The starting design was a 90-residue helical minibinder, modelled against a cupin from Chloroflexota. All structures and binding outcomes described here came from computation, and none was measured.

Target sequence: MEAYNFLQNVFSSEQELPSDSILSRTLMQNDDMRVILFQFAPGQELSEHTASKPAILHFLSGTARVTLGEDAKSANPNTFIYMQPHLPHSILAETQVAMLLIMLEKGK

Starting design: GGLEEDEEVRRKMKEYLEIVRILIEEGDNEKLAEKVVYKLVRNYIRGMSPEKKKKFREEFKKALPEILKRIKEKEKEKKKKELEEEEKKR

This is the structural model for those sequences.
């Protein structure tokens, strides 16, 4: 058992994704949170949905169009988004995108 | 079709099933989570032959209820254990 998680590199920006893919990989999960890496090929979309827990989207590379409630925003590398539970949202990758999804377990 | 096509299709199936599992586990609306992934499936299979479309859809439809059932069973077992532990506090 370790007191921490240490991930030197969560993804490689030089690796080419298969076309039409949305890859997901859980990087860590414990009682407090779940961290998932999503990688989108250009043009791929997770259409509007909601989460039961507070969530963070943090964009590591690429650009995307994001909807948050009724608002549309552009997301770029280093864009950070905090979402309260039940907020409708969508992500449309304009380029190849790498994004972290961090789900917080305390936000029921 | 050869083995490469079957392997690629199998990988895509696993990709979409993992996405739906994440969205259902973390979501508050199973129907919306399913709609997100059905849209991905529809777009992916659009260029396939009618026989391949049917096979992919049938396999996805068969796998999805199994995932939903497992998620609900895990939640039920966790809640039962928590209640038993609370009742045993003395």
């Amino acid at each position: 058992m370790e007191a921490y998680n240490f991930l030197q590199n969560v993804f490689s920006s030089e690796q080419e994704l298969p076309s039409d893919s949305i890859l997901s990989r859980t990087l860590m999960q414990n009682d407090d949170m779940r961290v998932i890496l999503f990688q989108f090929a250009p043009g791929q979309e997770l259409s509007e949905h909601t989460a039961s827990k507070p969530a963070i989207l943090h964009f590591l590379s690429g650009t995307a169009r994001v909807t948050l409630g009724e608002d549309a925003k552009s997301a770029n590398p280093n864009t950070f988004i905090y979402m309260q539970p039940h907020l409708p949202h969508s992500i449309l990758a304009e380029t190849q995108v790498a994004m972290l999804l961090i789900m917080l377990e305390k936000g029921k | 079709g050869g083995l490469e096509e079957d392997e690629e299709v199998r990988r895509k199936m696993k990709e979409y099933l993992e996405i739906v599992r994440i969205l259902i586990e973390e979501g508050d609306n199973e129907k919306l989570a399913e709609k997100v992934v059905y849209k991905l499936v529809r777009n992916y299979i659009r260029g396939m032959s009618p026989e391949k479309k049917k096979k992919f859809r049938e396999e996805f439809k068969k796998a999805l209820p199994e995932i939903l059932k497992r998620i609900k069973e895990k939640e039920k077992e966790k809640k039962k254990k928590e209640l038993e532990e609370e009742e045993k506090k003395r």

The binder met the target through helices 1 and 2 and the loop between them. Its Glu15, Ile19 and Leu40 gathered around target Ile22, while its own Ile22 rested on target Ile36 and Phe38, and its Leu23 and Val36 lay against target His49. Salt bridges joined binder Glu25 to target Arg34, binder Glu26 to target Arg34 and Lys53, and binder Lys39 to target Glu45.

## Variant 1

D28A with L40F scored far below the starting design. Binder Asp28 had hydrogen-bonded to target Thr50 and His86 from the loop, and Leu40 had packed against target Ile22 from helix 2. The variant had no reliable placement on the target. Alanine cannot make those side-chain bonds and phenylalanine may have been too bulky, but the effects were not separated.

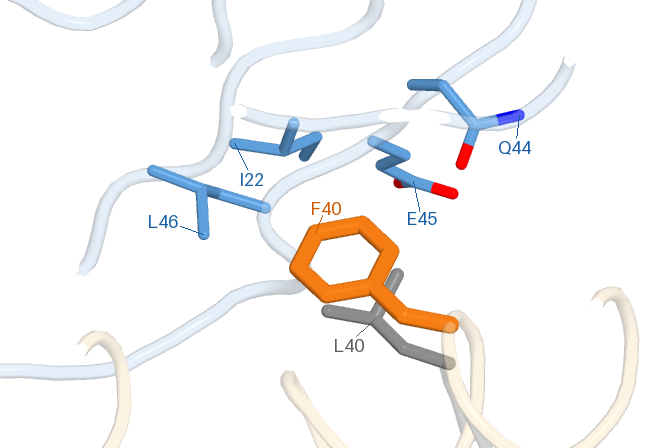
L40F beside target Ile22, Gln44, Glu45 and Leu46, with the old side chain gray, the new one orange and target residues blue. Here and below, any dashes link polar atoms that lie close in one sampled model; the text goes by what most predictions agree on, which may be fewer bonds.

## Variant 2

L23F with Y44F was a poorer predicted binder than the starting design. In helix 1, Phe23 kept leucine's contact with target His49 and also reached target Phe38, while position 44 in helix 2 made no lasting contact before or after. The binder shifted, and its Lys12 and Glu15 lost their backbone hydrogen bonds to target Asp20 and Ile22, finding other partners. The larger ring may have displaced the helix.

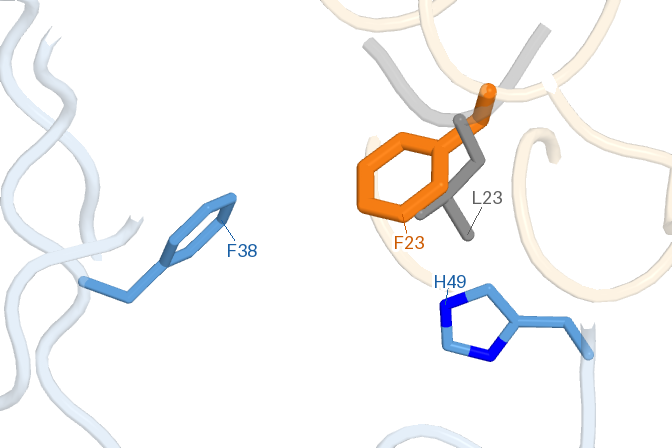
L23F with target Phe38 and His49.

## Variant 3

V36F with K39R was much less likely to bind, by the model. In helix 2, Val36 had fitted against target Leu46 and His49, and Lys39 had paired with target Glu45. No dependable pose remained. Since arginine keeps the positive charge, crowding by phenylalanine was the more plausible cause, though neither mutation was tested alone.

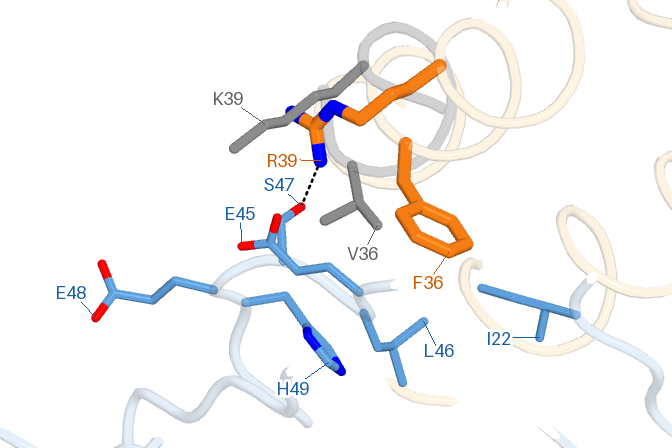
V36F and K39R with target Ile22, Glu45, Leu46 and His49.

## Variant 4

E4A scored above the starting design. The position lay in the binder's N-terminal loop, where neither side chain steadily touched the target, so contacts did not explain the gain. This variant became the working design.

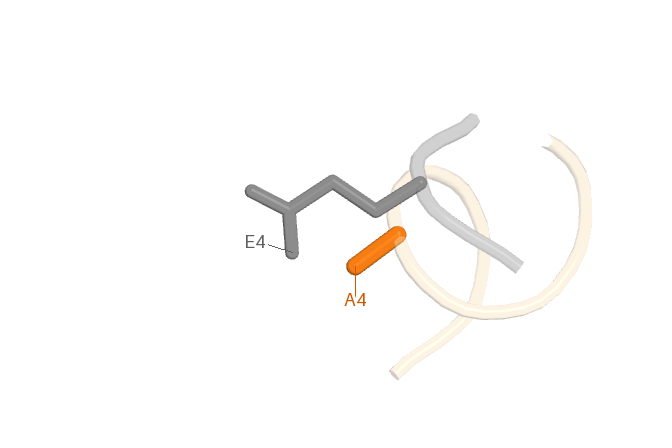
E4A, with no target residue near enough to be drawn.

## Variant 5

L32Q with N43K was a better predicted binder than the working design. In helix 2, Gln32 retained leucine's packing on target His49 and added hydrogen bonds to the backbone and side chain of target Thr50. Lys43 grazed target Gly43 and Gln44, where asparagine had made no stable contact. Binder Glu26 traded its salt bridges for contacts with target Ala51 and His89, and binder Asp28 lost its bond to target Thr50.

Glutamine's ability both to pack and to hydrogen-bond may have suited this polar target loop, although the gain belonged to the pair. Both mutations were carried forward.

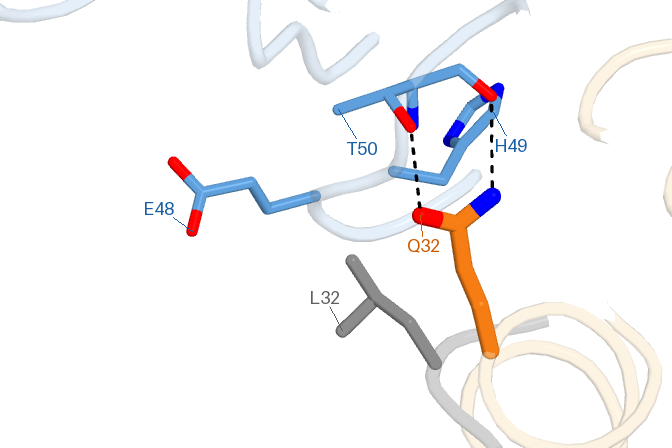
L32Q with target Glu48, His49 and Thr50.

## Variant 6

Y16N with I22S scored far below the working design. In helix 1, Tyr16 had only brushed target Asp20, whereas binder Ile22 had covered target Ile36 and Phe38. The model could not place the variant with confidence. A small, polar serine would cover that hydrophobic patch poorly, but losing the tyrosine may also have mattered.

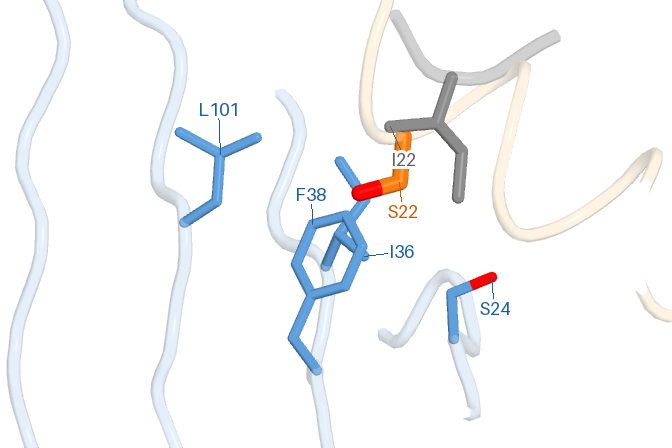
I22S, overlaid on the earlier design's pose, with target Ser24, Ile36, Phe38 and Leu101.

## Variant 7

E18D with Q32V was a much poorer predicted binder. Binder Glu18, in helix 1, had lightly touched target Ser24, while Gln32 had engaged target His49 and Thr50. No convincing complex emerged. Valine lacks glutamine's reach and hydrogen-bonding group, and both replacements favor helices less than the originals, so either could have contributed.

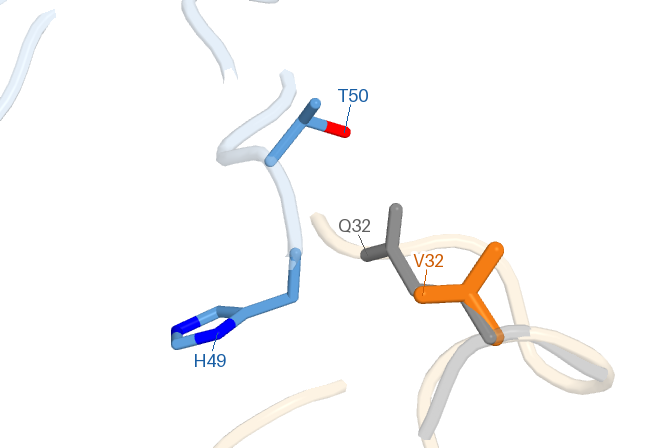
Q32V, overlaid on the earlier design's pose, with target His49 and Thr50.

## Variant 8

K12R with I19V was more likely to bind than the working design, by the model. In helix 1, Arg12 lay along target Pro18, Asp20 and Ser21, replacing lysine's hydrogen bond to the Asp20 backbone. Val19 preserved the packing on target Ile22. Binder Glu15 gained a hydrogen bond to target Ser21, and binder Tyr16 and Lys43 bonded to the backbones of target Asp20 and Gly43, respectively. Binder Glu26 lost its bond to target His89.

The broad arginine and smaller valine may together have seated the helix more closely. Both joined the working design.

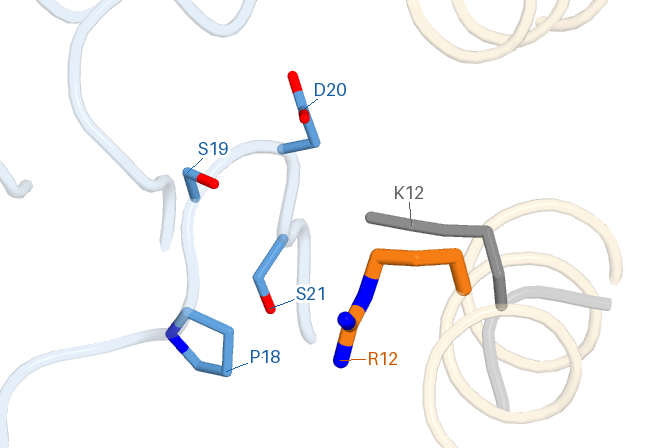
K12R with target Pro18, Ser19, Asp20 and Ser21.

## Variant 9

E26A with D28T scored about level with the working design. Binder Glu26, at the end of helix 1, had again been paired with target Arg34 and Lys53. Alanine gave up those salt bridges but still packed on target Met103 and made backbone hydrogen bonds with target Ser52 and Lys53. Binder Thr28 bonded to the target Thr50 backbone but lacked aspartate's contacts with target Ser52 and His86.

Binder Glu25 and Gly27 added backbone bonds and binder Ile22 reached target Met103, while Val19 lost contact with target Ile22. Backbone pairing, and removal of a negative charge near target Glu105, may have offset the losses. The mutations were not kept.

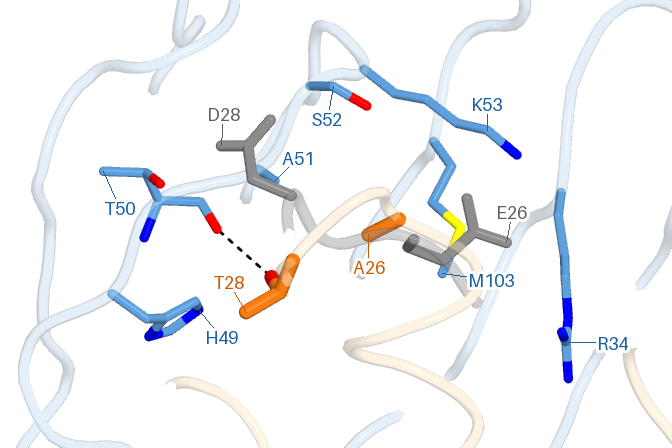
E26A and D28T with target Arg34, Thr50, Ser52, Lys53 and Met103.

## Variant 10

E84K was neither a better nor a poorer predicted binder. This charge reversal lay in helix 3, where neither residue had a regular target partner, consistent with its lack of effect. It was not retained.

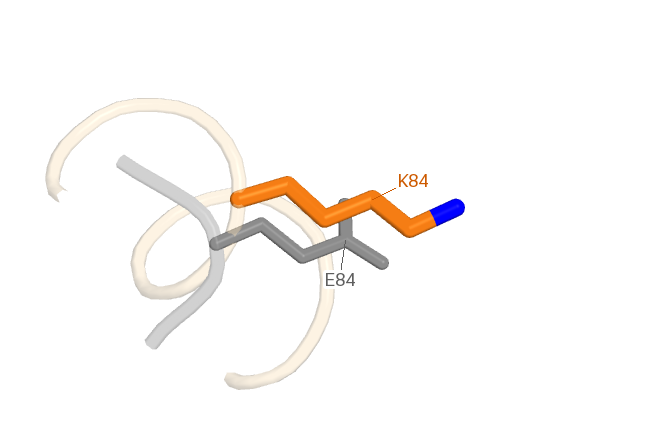
E84K, with no target residue within drawing range.

## Variant 11

L17A with K79A scored far below the working design. Neither position, in helices 1 and 3 respectively, held a steady target contact before or after. Even so, binder Arg12 left target Pro18 and bonded to the backbone of target Ser19 and Asp20, while binder Asp28 and Tyr44 lost their packing on target Ser52 and Asp20. The effect was presumably indirect.

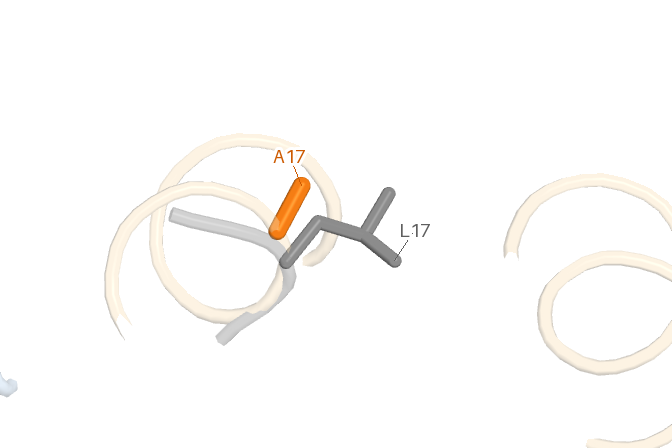
L17A, with no target residue close enough to show.

## Variant 12

Y16K with K43S was far less likely to bind, by the model. Binder Tyr16 had hydrogen-bonded to the target Asp20 backbone, and binder Lys43 to target Gly43 and Gln44. Their replacements only skimmed the surface, and binder Arg12 and Glu15 also lost contacts with target Asp20 and Ser21. Serine was probably too short to bridge the gap, and flexible lysine may have been a poor substitute for a rigid ring.

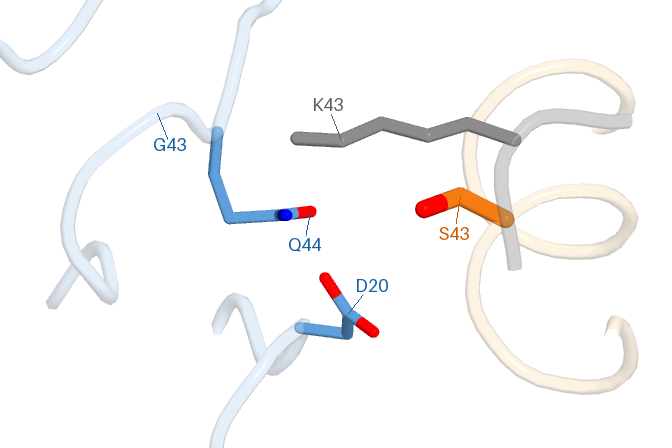
K43S with target Asp20, Gly43 and Gln44.

## Variant 13

Y16N with Y44H was a far poorer predicted binder. Both binder tyrosines had met target Asp20, Tyr16 through a hydrogen bond to its backbone and Tyr44 through packing. The variant's position on the target was uncertain. Every replacement of Tyr16 had accompanied a large decline, suggesting a role for the ring, but always alongside another mutation.

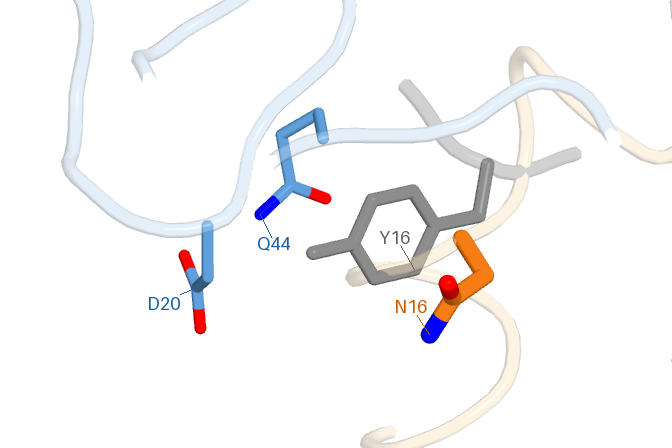
Y16N with target Asp20 and Gln44.

## Variant 14

L17A alone scored far below the working design, showing that it could account for the decline in variant 11 without K79A. Position 17 again had no steady target contact, yet binder Arg12 left target Pro18, Tyr16 lost its bond to target Asp20, and Asp28 came away from target Ser52. Leu17 may have supported the binder's own fold, holding helix 1 in position.

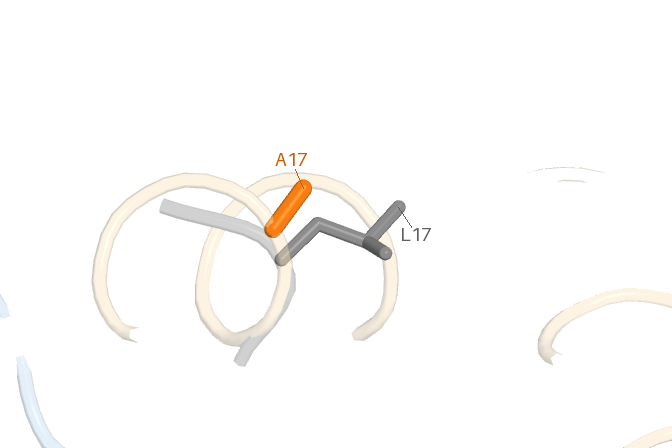
L17A as a single mutation, with no target residue near enough to appear.

## Variant 15

E15I with E25D was much less likely to bind, by the model. In helix 1, Glu15 had hydrogen-bonded to target Ser21 and the target Ile22 backbone while packing along that segment, but isoleucine touched only target Leu23. Binder Asp25 kept the salt bridge to target Arg34 and added one to target Lys53. Binder Arg12, Asp28 and Lys43 also lost contacts. Losing the polar anchor at position 15 was the likelier cause, though it was not isolated.

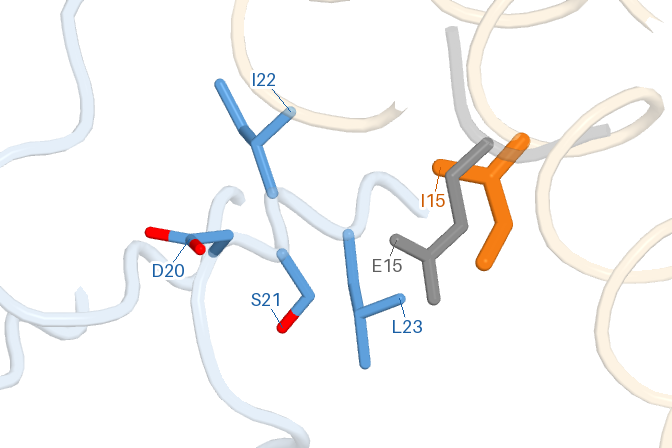
E15I with target Asp20, Ser21, Ile22 and Leu23.

## Variant 16

R12N with L23M scored below the working design. In helix 1, Asn12 made only glancing contact with the target loop that arginine had covered, while Met23 still packed on target His49. A hydrogen bond to target Gln44 passed from binder Lys43 to Tyr16. Asparagine's shorter reach probably mattered, although methionine could not be excluded.

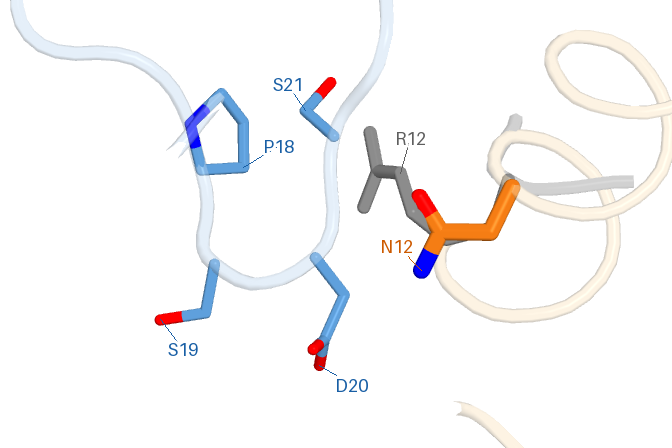
R12N with target Pro18, Ser19, Asp20 and Ser21.

## Final design and target preferences

The best design overall was variant 8, carrying E4A, K12R, I19V, L32Q and N43K. It was a far better predicted binder than the starting design, with a confidently modelled interface.

Final sequence: GGLAEDEEVRRRMKEYLEVVRILIEEGDNEKQAEKVVYKLVRKYIRGMSPEKKKKFREEFKKALPEILKRIKEKEKEKKKKELEEEEKKR

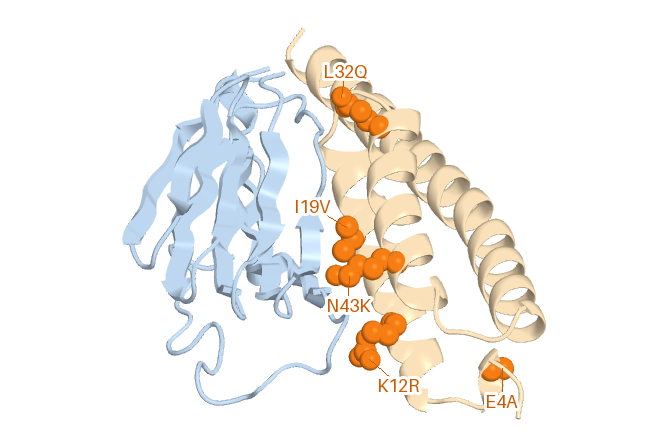
The final complex, with the target pale blue, the binder pale orange and side chains that differ from the start as orange spheres.

The predictions favored a compact hydrophobic center: binder Val19 and Leu40 on target Ile22, binder Ile22 on target Ile36 and Phe38, and binder Leu23 and Val36 on target His49. Around it, they favored long side chains able to hydrogen-bond. Binder Arg12, Glu15 and Tyr16 met the target from Pro18 to Leu23, with Tyr44 packing alongside. Binder Gln32 met target Thr50, and binder Lys43 reached target Gly43 and Gln44. Binder Glu25 and Lys39 supplied charges complementary to target Arg34 and Glu45, whereas the Glu26 salt bridges appeared replaceable by backbone pairing.

The changes to avoid, inferred mostly from paired mutations, were phenylalanine at binder positions 23, 36 or 40, a small polar residue at 22, and shorter or nonpolar replacements at 12, 15, 32 and 43. The predictions also favored keeping Tyr16, and most directly Leu17, whose replacement with alanine alone sharply lowered predicted binding although it made no steady contact with the target.